Fitting a Nanobody to a Leucine-Rich Repeat Surface

A protein surface that mixes exposed aromatic rings with charged groups poses a double problem. A binder must cover the rings with nonpolar side chains while supplying partners for any polar groups it takes away from water. Such a site lies on the strands and adjoining loops of a leucine-rich repeat domain-containing protein from Candidatus Lokiarchaeota archaeon Loki_b31, and the binder here is a nanobody. All structures and outcomes below are computed predictions, not experimental measurements.

Target sequence: MQFITYQGQKFEVSDNTLILGNHGIEKISKIIGLKGLLNLEALYLFNNKISEIRDLNNLINLEKLNLYGNKIKKIKNLYPLTKVDTLFLSENKFEEIKGLSELKNLQNLSLEDNQISEIKGLAAN

Starting nanobody sequence: EVQLVESGGGVVQPGGSLRLSCVASRILSRFSFNAWYRQTPGNQRDWLATIVEGDKTSYADSVKGRFTVSRDNAKNTVYLQMNSLRPEDTALYYCRDPWDSYWGQGTLVTVSS

Computed backbone of the complex, before any changes:
Amino acid sequence: MQFITYQGQKFEVSDNTLILGNHGIEKISKIIGLKGLLNLEALYLFNNKISEIRDLNNLINLEKLNLYGNKIKKIKNLYPLTKVDTLFLSENKFEEIKGLSELKNLQNLSLEDNQISEIKGLAAN
Amino acid sequence: EVQLVESGGGVVQPGGSLRLSCVASRILSRFSFNAWYRQTPGNQRDWLATIVEGDKTSYADSVKGRFTVSRDNAKNTVYLQMNSLRPEDTALYYCRDPWDSYWGQGTLVTVSS
């Protein structure tokens, strides 16, 4: 059984899936052990307080990334995650959409309830 | 655009049970992410429960052990089974998915002491 730890609490990985919704997470870097989950296929970080997408580059087998209901303003640092086919970004603070061109497998993208005034970078999808 | 319609609310006594339903206007896929919220007057909506791909679930501490979220993709329906209800569970209940831009009318649950 693989685990990660956040603020002293252990969370189990089940079927290459990790669910960390609604735990007040502010920084992905504070999720101890996440970088070592090289086979992780789905990561759910909904309803946290994350403001920056980072520290996910090792998760090259990730297919589903859920960042619903966070405080993120920019899509960045996703380029290594070429297997991602589903990305939940609704309920964030995005003002523009860019940085998705490297996600050639992206099929499902949620962007509702953001501050988007301009859409760029979706041509590859 | 997905439109979700909540139903199943009503009046129950403390300790009672209700099952809420949330019917989607499009086929729920195994990659869907659906969540339940509730709201009392003058307060923000509180997250309660989420169901993700593979029927894996997560719950707020206030409802863990009492509420169960499930779904039936053949019926485009997400359920919230609420057991051991308390007066503080009295609220308007809503369901959401990541493509829904609007809150529906919700379904009212009243737990009278």

Residues are numbered sequentially along each chain, without an antibody numbering scheme. The target presents the rings of Y44, F46, Y68 and F88, the acids D15, E91, E112 and D113, and the base K64. At the start, the binder's F33, W47, T50, V52, P98 and W99 meet the rings, while its E53, K56 and R96 form salt bridges. Every mutation is in the binder, and each variant is built from and compared with the working design, the best one so far.

1. With S58V in CDR2, predicted binding goes up. Serine only grazes target I19, whereas valine rests against it, and this pairing of aliphatic side chains probably explains the gain. Binder P98 loses a backbone hydrogen bond to target S110, but the mutation is carried forward.

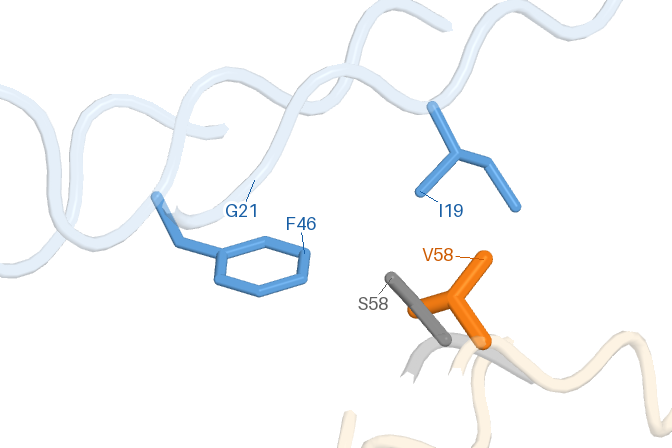
S58V is shown near target I19, G21 and F46, with the old side chain in gray, the new one in orange and target residues in blue. The close-ups each come from a single predicted structure, whose polar contacts are dashed; the text follows the consensus of the predictions, so the two can differ.

2. For W99L in CDR3, modelled binding deteriorates. Tryptophan lies against target F88 and S110, while leucine only brushes L109 and E112. Although still hydrophobic, leucine seems to lack the reach and flat face of the indole ring. W99 stays.

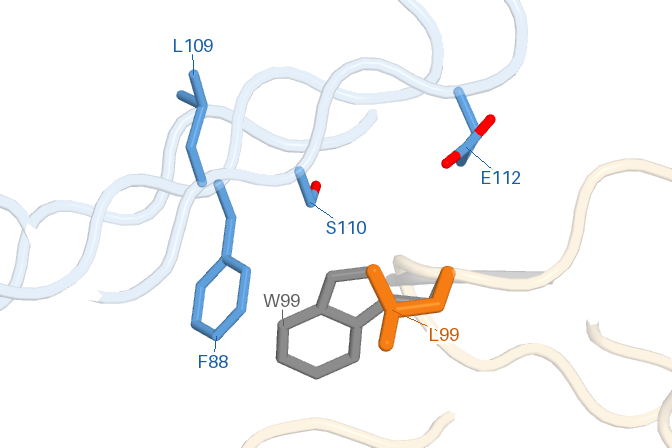
W99L is shown with target F88, L109, S110 and E112.

3. For the variant with K56Y and V58M, both in CDR2, we expect much weaker binding than the working design's. No reliable bound arrangement emerges. K56 normally forms a salt bridge with target D15 and a hydrogen bond with S14, and lies along T17 and I19. Tyrosine cannot supply its charge, and methionine may fit I19 less well than valine does. The two effects cannot be separated, and both mutations are dropped.

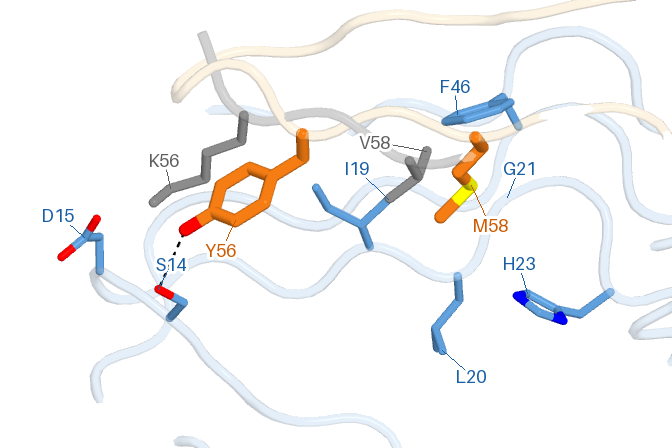
K56Y and V58M are shown among target S14, D15, I19, L20, G21, H23 and F46.

4. The P98R change in CDR3 is predicted to hurt badly. The variant cannot be placed on the target with confidence. Proline nestles against target Y68 and F88, and its backbone hydrogen-bonds to S90. Arginine is long and charged and frees the backbone, so it may both crowd this spot and unsettle the loop. It is rejected.

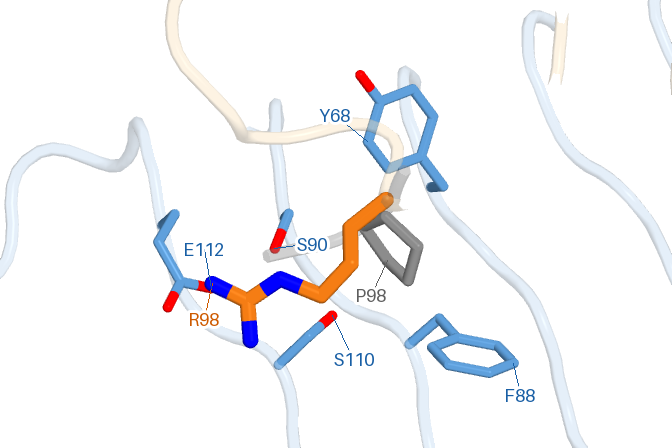
P98R, laid onto the earlier design's pose, is shown with target Y68, F88, S90, S110 and E112.

5. With P98D, predicted binding falls steeply. Again the model finds no trustworthy complex. Aspartate is short and opposite in charge to arginine, so neither length nor the sign of the charge explains both results. Proline's rigid, nonpolar ring probably suits the space beside target Y68 and F88, and it is retained.

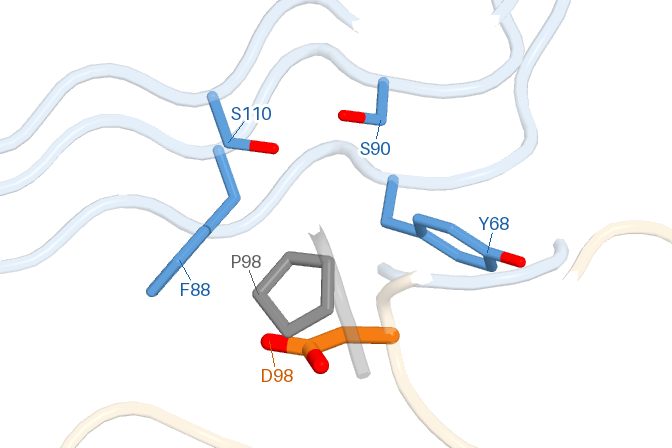
P98D is shown with target Y68, F88, S90 and S110.

6. For F33W in CDR1 together with Y102G in CDR3, computed binding improves. Tryptophan keeps phenylalanine's contacts with target F46, Y68 and F88 and trades N66 for Y44, so it spans the aromatic patch. Y102 has no lasting contact, whereas the backbone of G102 hydrogen-bonds to target D113. Elsewhere, binder Y37 meets target N47, P98 regains its bond to S110, and W99 hydrogen-bonds to the backbone of L109. Broader ring coverage and a better seated CDR3 are both plausible causes, so neither mutation alone gets the credit. Both join the working design.

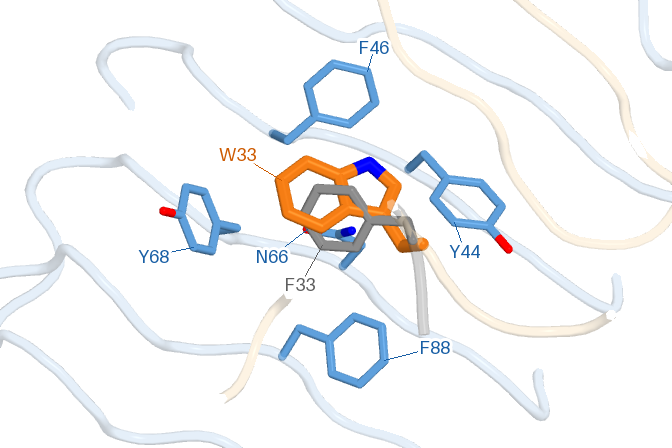
F33W is shown with target Y44, F46, N66, Y68 and F88.

7. For W99L on this new background, we expect far weaker binding than the working design's. Tryptophan now touches target F88, S110 and E112 and bonds to the L109 backbone, while leucine holds no persistent contact. The backbone bonds from binder P98 to target S90 and from G102 to D113 also vanish, as does Y37's contact with N47. This suggests that the indole steadies the whole loop, and it is kept.

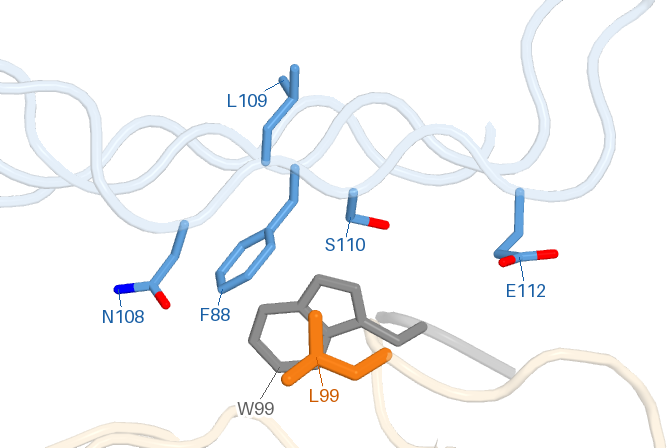
W99L is shown with target F88, N108, L109, S110 and E112.

8. Combining T50A in CDR2 with R96M in CDR3 seems to hurt in the model. Alanine still meets target F46, as threonine does. Methionine, however, only skims target Y68, giving up arginine's hydrogen bond to it and the salt bridges with E91 and D113. Binder W33 gains a contact with N66 and V52 with I19, but P98 loses its bond to S90, W99 its bond to L109, and Y37 its contact with N47. The missing charge is the likelier cause, though it is not isolated. Neither mutation is kept.

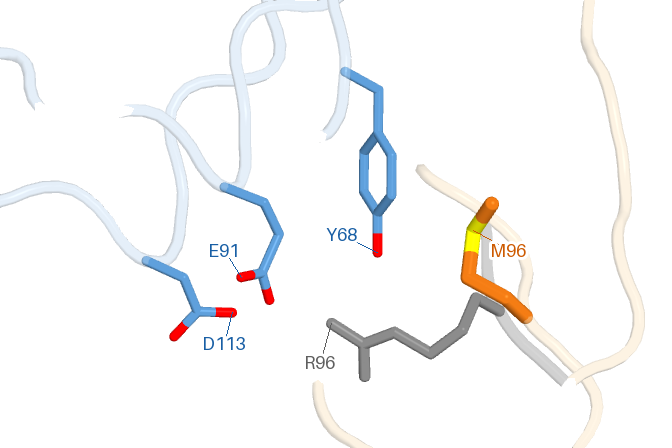
R96M is shown with target Y68, E91 and D113.

9. With R96H alone, predicted binding drops sharply. Histidine leans on target Y68, but it is shorter than arginine and mostly neutral, and it bridges to neither E91 nor D113. The same contacts of binder Y37, P98 and W99 disappear, although W99 now touches target T86. These acids appear to need a long, positive partner, so R96 stays. The contacts do not explain why this variant fares worse than the methionine one.

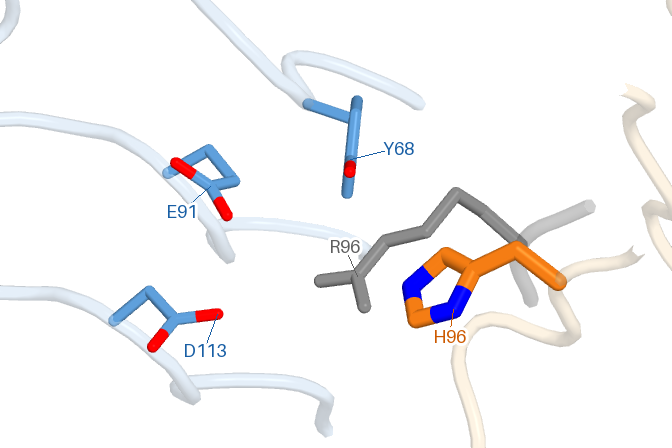
R96H is shown with target Y68, E91 and D113.

10. For D100N in CDR3, modelled binding deteriorates. Both side chains make only marginal contact with target E112 and D113, and removing a negative charge near those acids might have seemed helpful. Yet neighboring W99 loses its bond to target L109 and its contact with E112. Aspartate may support the loop's shape indirectly, and it remains.

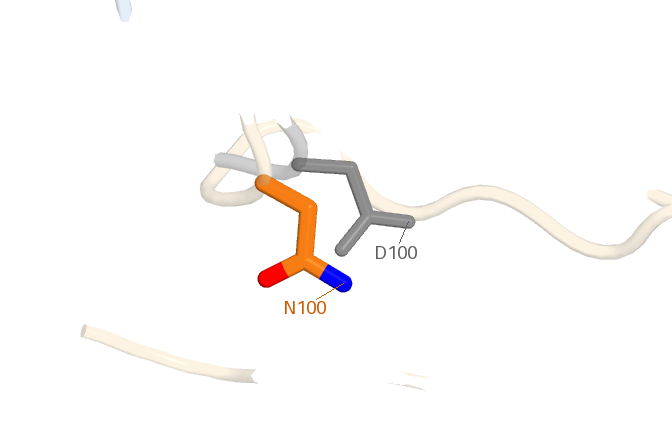
D100N is shown with no target residue close enough to be drawn.

11. For the S101V variant, also in CDR3, we expect binding on par with the working design's. Serine lies at the fringe of target E112 and D113, and valine settles against E112. A nonpolar contact with an exposed acid probably offers little, and the mutation is not adopted.

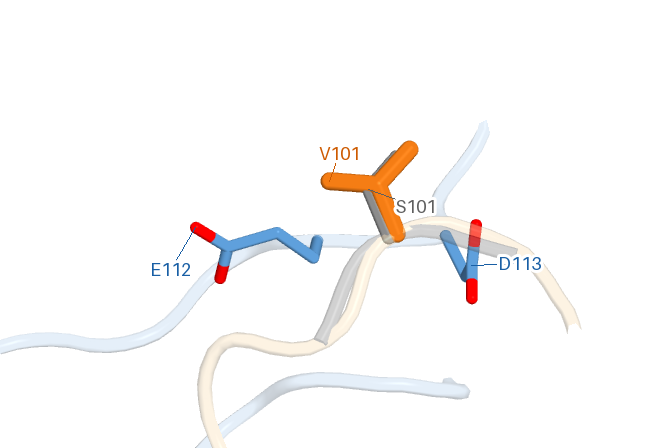
S101V is shown with target E112 and D113.

12. The pairing of W33F with P98M is predicted to hurt severely. Phenylalanine keeps target F46 and Y68 but loses Y44 and F88. Methionine touches Y68, giving up proline's contact with F88 and its backbone bonds to S90 and S110. Binder R96 also parts from target D113, W47 from F46, and Y37 from N47. The blame cannot be divided, but the result fits the idea that position 98 needs proline's shape. Both mutations are discarded.

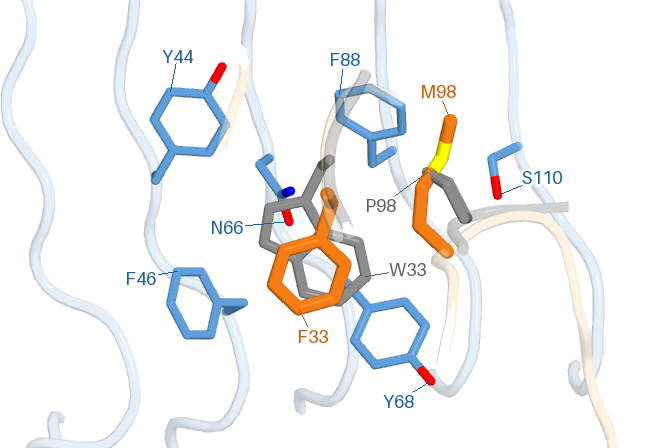
W33F and P98M are shown with target Y44, F46, N66, Y68, F88 and S110.

13. With D100F and G102N, predicted binding goes down. Neither new residue keeps hold of the target, and glycine's backbone bond to target D113 is gone. As with D100N, binder W99 loses its bond to L109 and its contact with E112, and here Y37 also leaves N47. Either mutation could distort CDR3, and neither is retained.

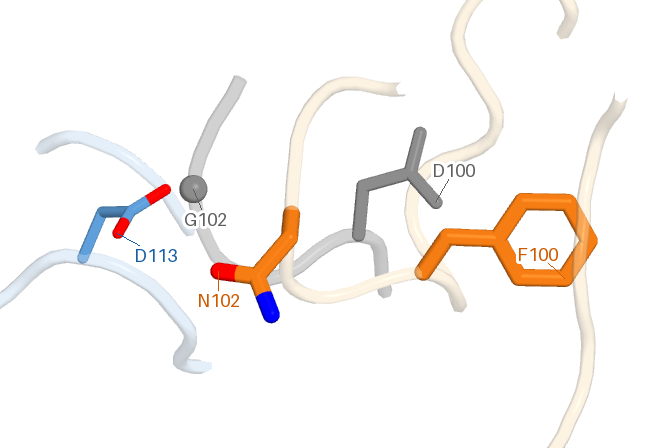
D100F and G102N are shown with target D113.

14. For R96G with S101E, computed binding deteriorates greatly. No credible binding mode is found. Glycine removes the side chain that pairs with target E91 and D113 and bonds to Y68, while glutamate adds negative charge where serine grazes E112 and D113. Lost attraction and new repulsion may both contribute, and the working design is unchanged.

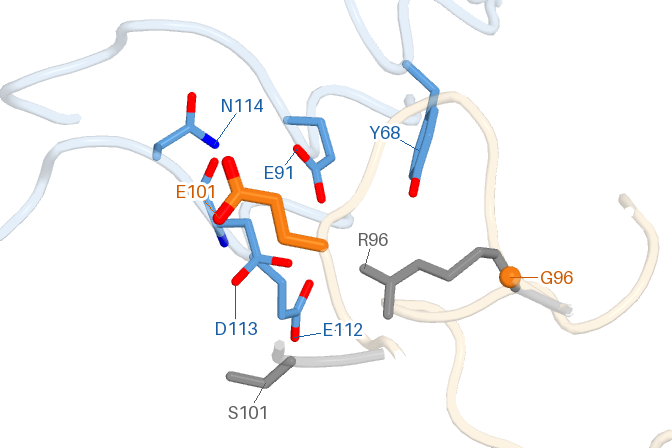
R96G and S101E, laid onto the earlier design's pose, are shown with target Y68, E91, E112, D113 and N114.

15. For the S32M variant in CDR1, we expect stronger binding than the working design's. Serine makes no consistent contact, whereas methionine reaches target F88 and N108. Its flexible, nonpolar chain probably covers more of the edge of the aromatic patch. The mutation is carried forward.

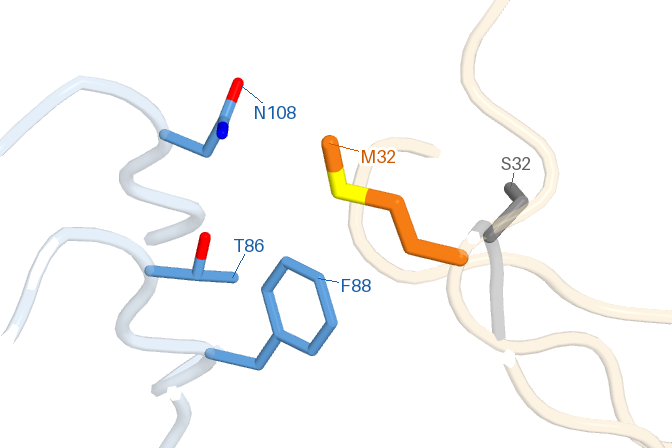
S32M is shown with target T86, F88 and N108.

16. The W99L change, made with M32 present, is predicted to hurt badly. Tryptophan contacts target F88, N108, S110 and E112 and bonds to the L109 backbone, while leucine merely brushes L109 and S110. Binder G102 loses its bond to target D113, and K56 its bond to S14. Extra coverage of F88 by M32 apparently cannot replace the indole, so W99 stays.

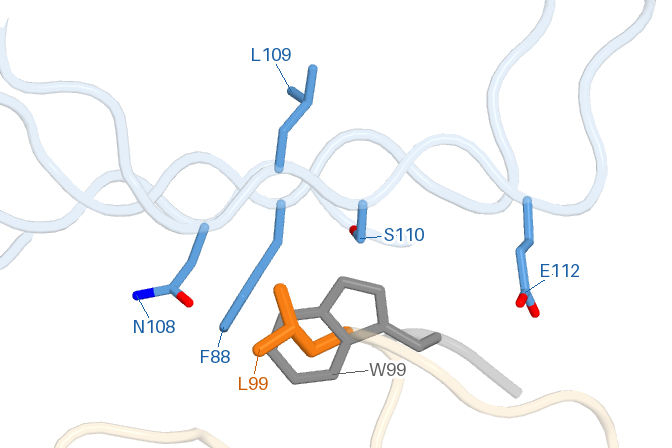
W99L is shown with target F88, N108, L109, S110 and E112.

The best design overall is variant 15, which carries S32M, F33W, S58V and Y102G. It is predicted to bind far better than the starting nanobody, and its interface is modelled with confidence.

Final nanobody sequence: EVQLVESGGGVVQPGGSLRLSCVASRILSRFMWNAWYRQTPGNQRDWLATIVEGDKTVYADSVKGRFTVSRDNAKNTVYLQMNSLRPEDTALYYCRDPWDSGWGQGTLVTVSS

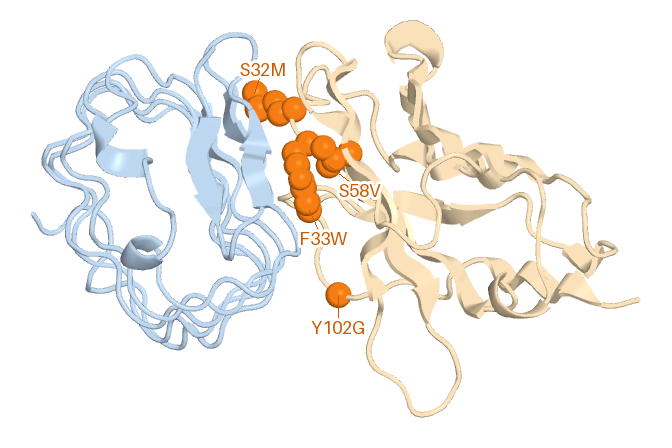
The whole final complex is shown with the target in pale blue, the binder in pale orange and the side chains that differ from the start as orange spheres.

The predictions favor broad nonpolar coverage of this target's rings and of I19. Binder W33 spans target Y44, F46, Y68 and F88, assisted by framework W47 and by T50 and V52. Methionine at binder position 32 extends the cover over F88, and valine at 58 suits I19.

Around this core, the favored design matches the target's charges. A long, positive arginine at 96 serves target E91 and D113, while binder K56 pairs with D15 and E53 with K64. Framework Y37 and W103 add hydrogen bonds to target N47 and E91.

In CDR3, the predictions favor a rigid proline at 98, a tryptophan at 99 for both its ring and its hydrogen bond, and aspartate at 100 despite its slight contact. Glycine at 102, changed only alongside other mutations, offers its backbone to target D113. The changes to avoid are those that remove the charge at 96, replace P98, shrink W99 or disturb the loop that holds them against the target.